# Designing an antibody Fv against a polyhydroxyalkanoic acid system protein

This site asks a binder to handle greasy and charged surfaces together. Exposed leucines and a phenylalanine lead from a loop into a helix, with glutamates, arginines and a lysine nearby. Covering nonpolar groups is generally favorable, but polar groups that lose their water need replacement partners.

The target is a polyhydroxyalkanoic acid system family protein from Candidatus Accumulibacter, or possibly one domain of it. All structures and outcomes here are computed, and none comes from an experiment.

Target sequence: MSEIIIRRRHDKSLAEARTAAEHMAGELQEEFGLDYAWDGNRMRFKRPGVTGELTLDEKEVSLSIRLGLLLFAVKPAIERAAHRYFDENFPV

Starting Fv: VH: QVQLVQSGAEVKKPGSSVKVSCKASGGRSSFYIDSWVRQAPGQGLEWMGGIVPKYRFENYAQKFQGRVTITADESTSTAYMELSSLRSEDTAVYYCARTLLYGLLDLGEDDEIELIWGQGTTVTVSS VL: QSALTQPASVSASPGQSITISCTGTSSDDEIGDDASWYQQHPGKAPKLLIFDDDYRSSGVSHRFSGSKSGNTASLTISGLQAEDEADYYCASGSEDEARVFGTGTKVTVL

Numbering runs sequentially along each chain. Binder residues carry the prefix VH or VL, and unprefixed residues belong to the target. Each variant is built on and compared with the current lead, initially the starting Fv.

## VH V52→I and VL Y55→N

VH V52, in CDR-H2, rests against target A73 and V74, while VL Y55, in CDR-L2, covers P48. What follows from enlarging the first and making the second small and polar?

Prediction: The variant is inferior by the score and is dropped. No reliable pose emerges. Crowding at the helix or uncovering the proline could be responsible, but the mutations cannot be separated.

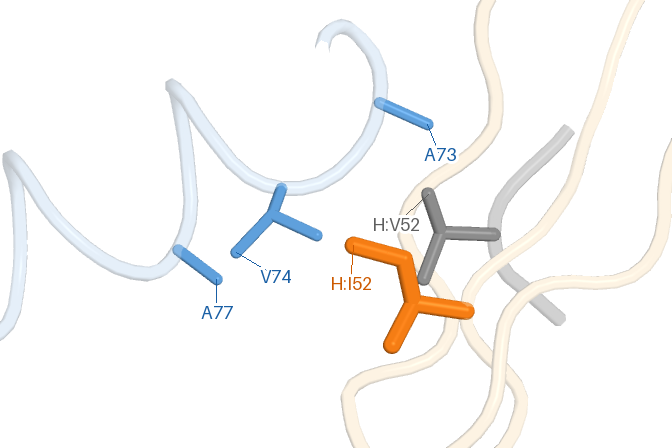
VH V52→I beside target A73, V74 and A77, with the old side chain gray, the new one orange and target residues blue. These views use one predicted model apiece and draw its polar contacts as dashes; a bond that most other predictions lack is treated as absent in the text.

## VH E112→W and VL D34→I

VH E112, in CDR-H3, grazes target R47. VL D34, in CDR-L1, lies against G68 and hydrogen-bonds to the L69 backbone. How do hydrophobic replacements for both acids fare?

Prediction: The score is about level, so the current lead stays. The tryptophan meets R47, P48 and V50, and the isoleucine meets G68, L69 and F72. The added packing may only offset the lost hydrogen bond.

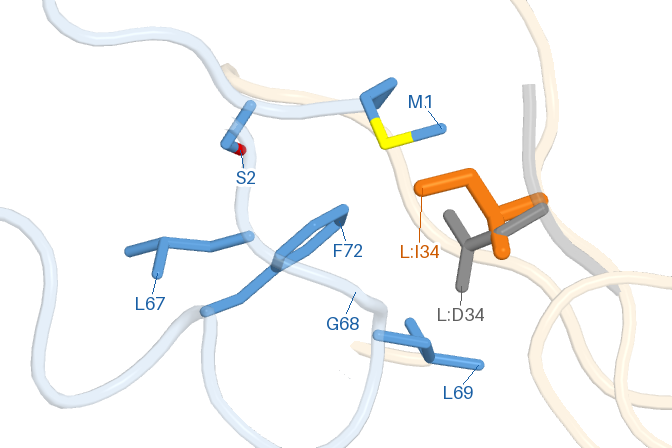
VL D34→I near target G68, L69 and F72, with the old binder overlaid on the new pose.

## VH S30→I

VH S30, in CDR-H1, has no lasting contact with the target. What does a larger, nonpolar side chain do here?

Prediction: Variant and current lead are comparable by the score, and the mutation is not kept. The isoleucine finds no steady partner either, which probably explains the result.

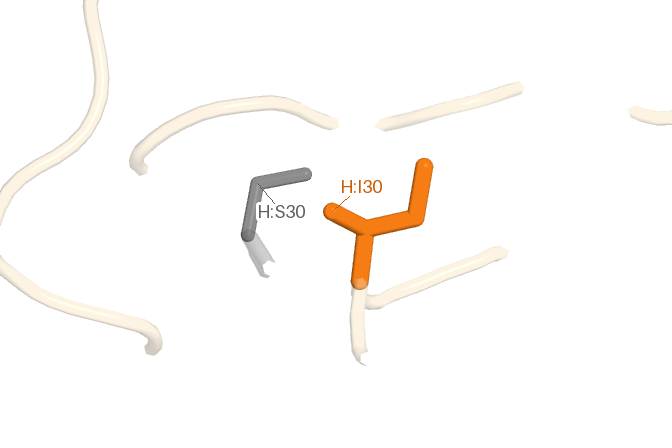
VH S30→I, with no target residue near enough to draw.

## VH N59→D and VH Y102→E

VH N59, in CDR-H2, brushes target F72 and A73. VH Y102, in CDR-H3, makes a backbone hydrogen bond to R47. What happens when both become acidic?

Prediction: By the score this pair is inferior, and it is discarded. The pose is too uncertain to read. A charge beside nonpolar residues may be costly, as may losing the tyrosine ring.

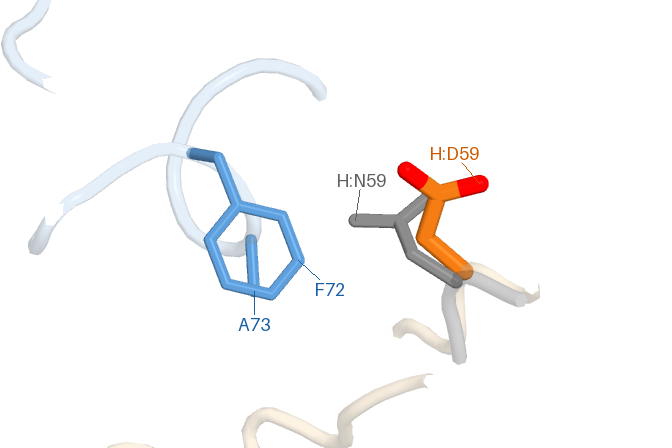
VH N59→D beside target F72 and A73.

## VL G93→L

VL G93, in CDR-L3, only just reaches target L69. What comes of giving this position a leucine side chain?

Prediction: The variant is superior by the score and becomes the current lead. The leucine contacts M1, S2, L69 and F72, and VL E97 gains a hydrogen bond to S2, although VL D34 loses its bond to L69. The likely benefit is filling empty space beside exposed hydrophobic residues.

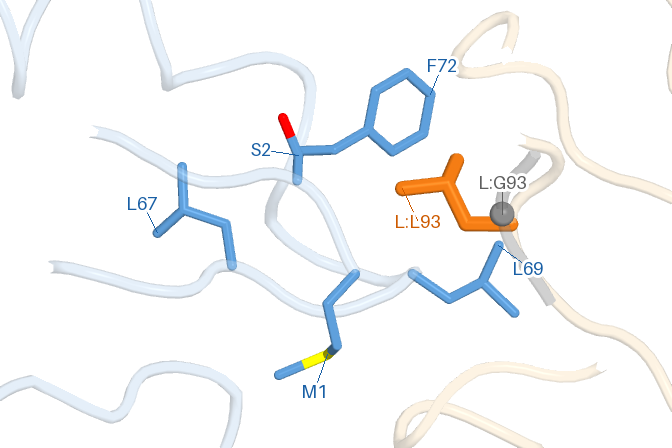
VL G93→L among target M1, S2, L69 and F72.

## VH I33→V and VH I113→L

VH I33, in CDR-H1, touches target L71 and V74, while VH I113, in CDR-H3, lies against P48, L70 and L71. Do these conservative mutations matter?

Prediction: The score hardly moves, and neither is retained. The leucine keeps the same partners, while the shorter valine only skims A73 and V74. Modest changes of aliphatic shape seem tolerated.

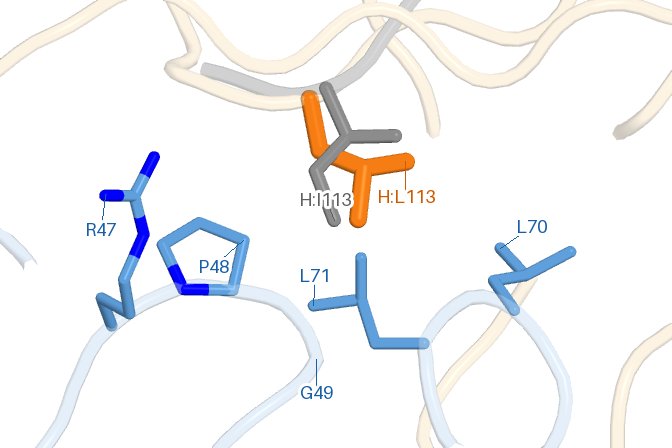
VH I113→L near target P48, L70 and L71.

## VH F31→L and VL L93→F

VH F31, in CDR-H1, leans on target V74, and VL L93 touches M1, S2, L69 and F72. What if the two trade side chains?

Prediction: The result is equivalent by the score, leaving the current lead in place. VH L31 scarcely reaches V74, while VL F93 contacts S2, G68, L69 and F72. Either hydrophobe appears able to cover the L69 and F72 patch.

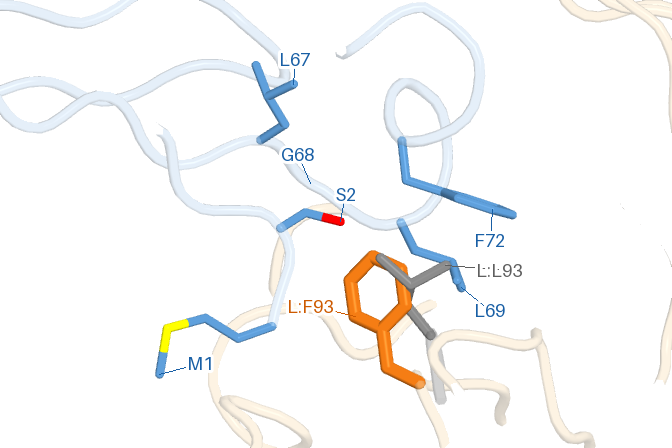
VL L93→F beside target S2, G68, L69 and F72.

## VH S30→I and VH G103→R

Neither VH S30 nor VH G103, in CDR-H3, holds a steady target contact. How does the design respond to isoleucine and arginine together?

Prediction: Superior by the score, this variant takes over as the current lead. VH R103 forms a salt bridge with target E30 and hydrogen-bonds to its backbone. VH I30 now meets F32, and VH F31 reaches L71.

Arginine plausibly suits this acidic helix because it offers both positive charge and hydrogen-bond donors. The isoleucine alone makes no difference in the starting Fv, but the arginine is never tested alone, so the gain may need both.

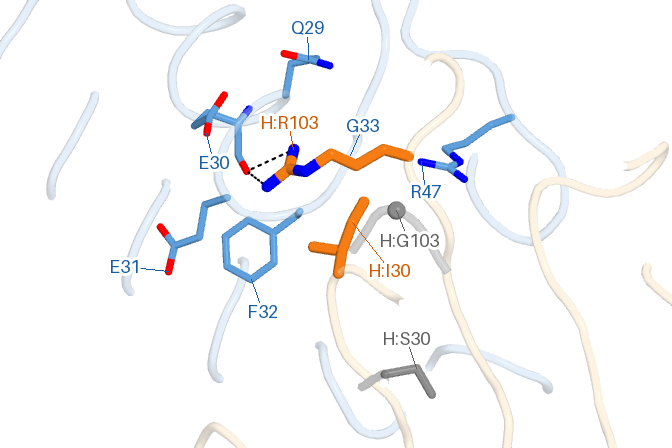
VH G103→R and VH S30→I near target Q29, E30, E31 and F32.

## VH Y55→N

VH Y55, in CDR-H2, hydrogen-bonds to target E31 and nestles against F32, V74 and A77. What is the effect of a smaller polar residue?

Prediction: The variant is far inferior by the score and is set aside. Asparagine makes only glancing contact with A77, while VH I30 loses F32 and VH F31 loses L71. The ring apparently bridges two target helices and supports neighboring contacts.

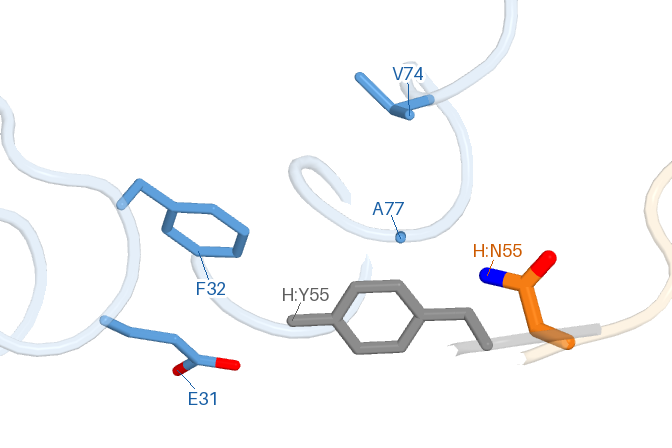
VH Y55→N with target E31, F32, V74 and A77.

## VH F31→L and VL L93→I

In the current lead, VH F31 touches target F32, L71 and V74, and VL L93 covers L69 and F72. How do leucine and isoleucine compare in these places?

Prediction: They come out about even by the score and are not adopted. VH L31 keeps F32 and V74, VL I93 keeps L69 and F72, and VL D34 regains its bond to the L69 backbone. Nonpolar character seems to matter more than exact shape.

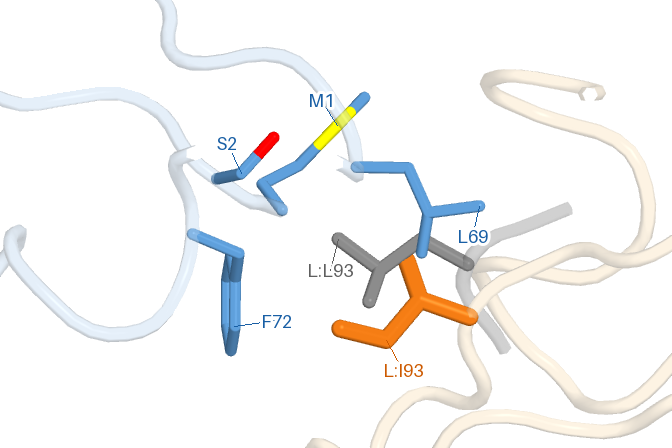
VL L93→I beside target L69 and F72.

## VH Y102→P

VH Y102 holds target R47 through a backbone hydrogen bond. What does proline do at this point in the loop?

Prediction: Proline proves inferior by the score, so tyrosine stays. The position loses steady contact, and VH I30, VH F31 and VH Y55 also give up interactions. Proline lacks an amide hydrogen and restricts backbone angles, and either feature could disrupt the bond.

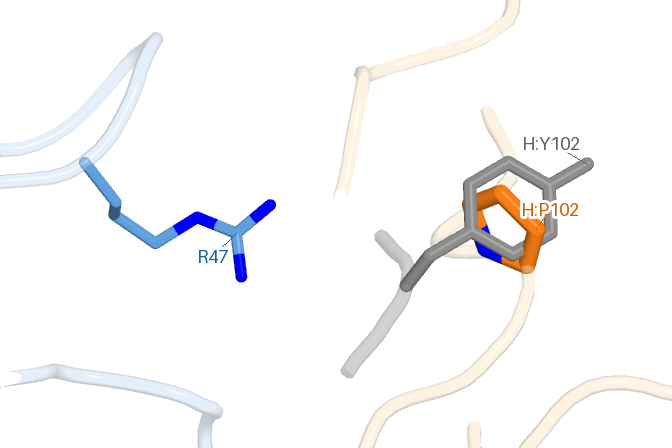
VH Y102→P next to target R47.

## VH Y55→R and VH E112→L

VH Y55 contacts target E31, F32, V74 and A77. VH E112 now makes a backbone hydrogen bond to R47 and touches P48. What results from adding a charge at the first position and removing one at the second?

Prediction: By the score the variant is far inferior, and the current lead stands. There is no dependable pose to inspect. Arginine may suit the tyrosine's largely nonpolar surroundings poorly despite nearby E31, though the leucine could also contribute.

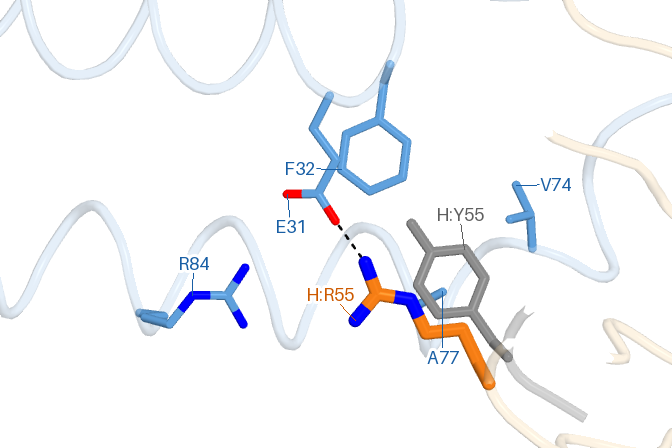
VH Y55→R among target E31, F32, V74, A77 and R84.

## VH I30→D

VH I30 sits against the ring of target F32. How does aspartate fare there?

Prediction: It is inferior by the score, and isoleucine remains. Aspartate finds no stable contact, and VH Y55 loses both E31 and F32. A new salt bridge from VH D111 to R47 evidently does not compensate. A carboxylate is probably a poor neighbor for an aromatic ring on an acidic helix.

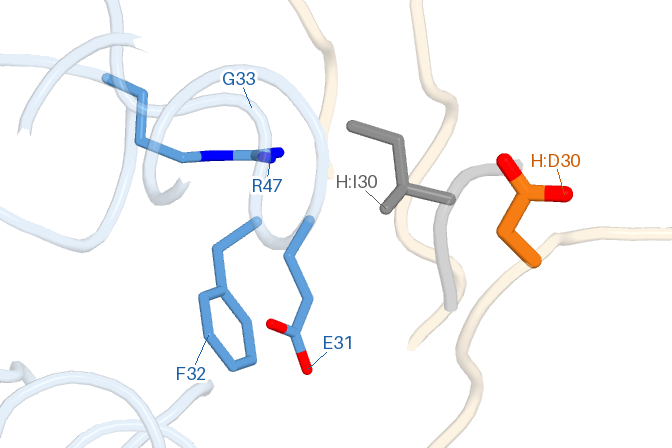
VH I30→D near target E31, F32 and G33.

## VH F57→I

VH F57, in CDR-H2, lies along target P76, A77 and R80. What happens when a branched aliphatic group replaces its ring?

Prediction: This variant is superior by the score and is carried forward as the current lead. Isoleucine keeps P76 and A77 but not R80, and VH Y55 loses its hydrogen bond to E31. A compact side chain may fit the helix better, but the contacts do not explain the gain.

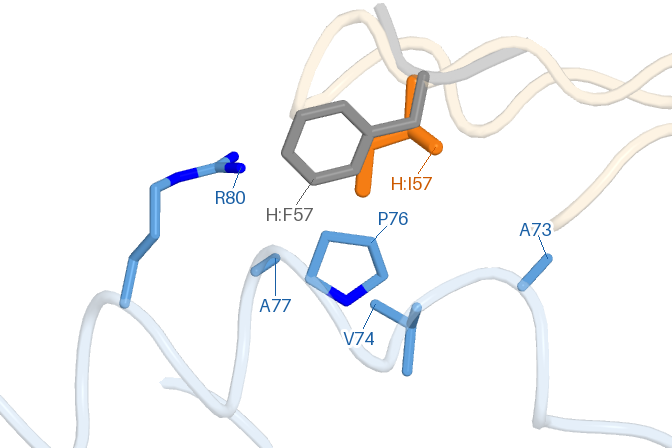
VH F57→I beside target P76, A77 and R80.

## VH T99→Q

VH T99, in CDR-H3, touches target L70. What does a longer polar side chain change?

Prediction: Glutamine is inferior by the score and is not kept. It still touches L70 and adds a hydrogen bond to that residue's backbone. However, VH F31 loses L71, VH Y55 loses V74 and VH I57 loses A77. Although other contacts appear, the extra length may shift the binder into a poorer fit.

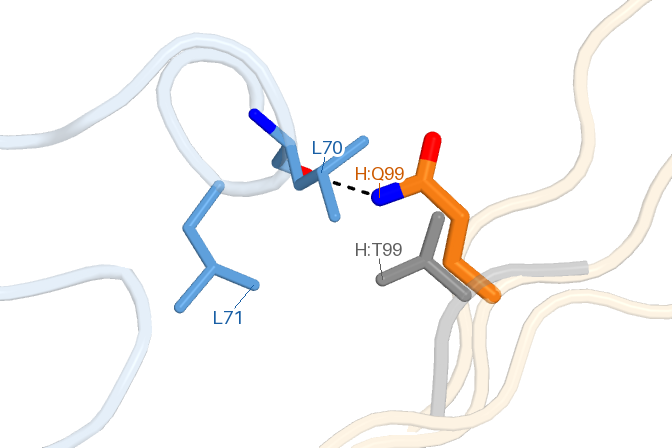
VH T99→Q next to target L70 and L71.

## VH Y55→L and VH I57→F

VH Y55 spans target F32, V74 and A77, while VH I57 covers P76 and A77. What if the first becomes aliphatic and the second returns to phenylalanine?

Prediction: The combination is far inferior by the score and is rejected. Leucine keeps only A77, phenylalanine meets A73, and VH I30 and VH F31 lose their packing. The reversal undoes an earlier gain, but the size of the drop suggests that losing the tyrosine also matters.

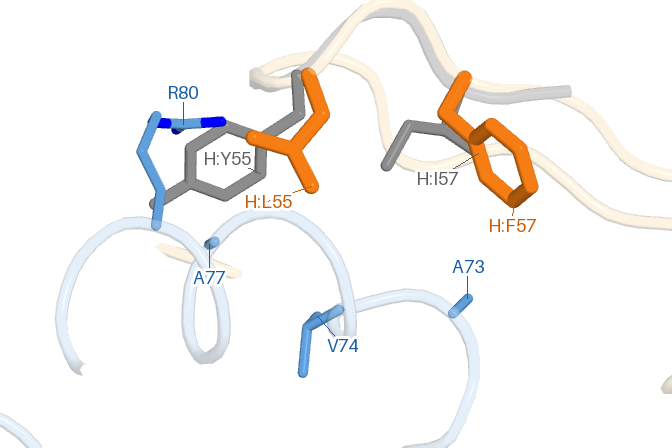
VH Y55→L and VH I57→F near target A73, V74, A77 and R80, with the old binder overlaid on the new pose.

## The resulting design

The best design overall carries VL G93→L, VH S30→I, VH G103→R and VH F57→I. It is far superior to the starting Fv by the score, and its interface is predicted with confidence.

Final Fv: VH: QVQLVQSGAEVKKPGSSVKVSCKASGGRSIFYIDSWVRQAPGQGLEWMGGIVPKYRIENYAQKFQGRVTITADESTSTAYMELSSLRSEDTAVYYCARTLLYRLLDLGEDDEIELIWGQGTTVTVSS VL: QSALTQPASVSASPGQSITISCTGTSSDDEIGDDASWYQQHPGKAPKLLIFDDDYRSSGVSHRFSGSKSGNTASLTISGLQAEDEADYYCASLSEDEARVFGTGTKVTVL

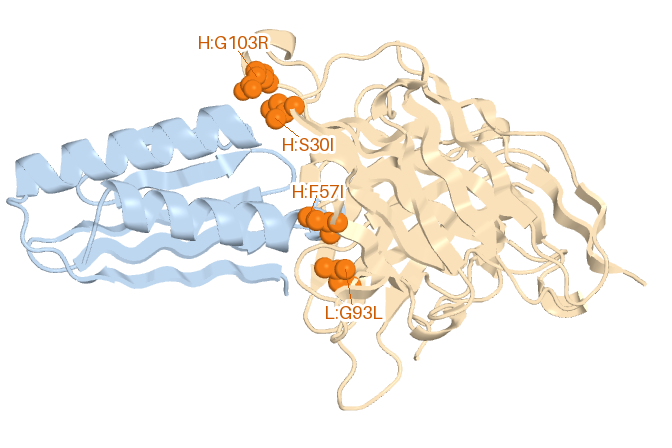
The whole final complex, with the target pale blue, the binder pale orange and side chains that differ from the start as orange spheres.

## What this target wants from a binder

The predictions favor nonpolar cover over target F32 and the stretch from L69 to A77. Tyrosine at VH 55 appears central, since every variant replacing it is far inferior. Its ring probably matters more than its hydrogen bond, which the final design lacks. Nearby, isoleucine is favored at VH 30 and VH 57, and VH 31 accepts phenylalanine or leucine. VL 93 prefers a substantial hydrophobe against L69 and F72, with leucine, isoleucine and phenylalanine all appearing workable.

Around this core, the modelled interface uses matched polar groups. Arginine at VH 103 ends up hydrogen-bonded to the Q29 and E30 backbone. The VH Y102 backbone and VH E112 engage R47, VL D34 and VL D52 bond to the target backbone, and VL E97 pairs with K75.

The predictions argue against aspartate at VH 30, proline at VH 102 and glutamine at VH 99. Each disturbs packing elsewhere, so a mutation is best judged by its effect on the whole interface.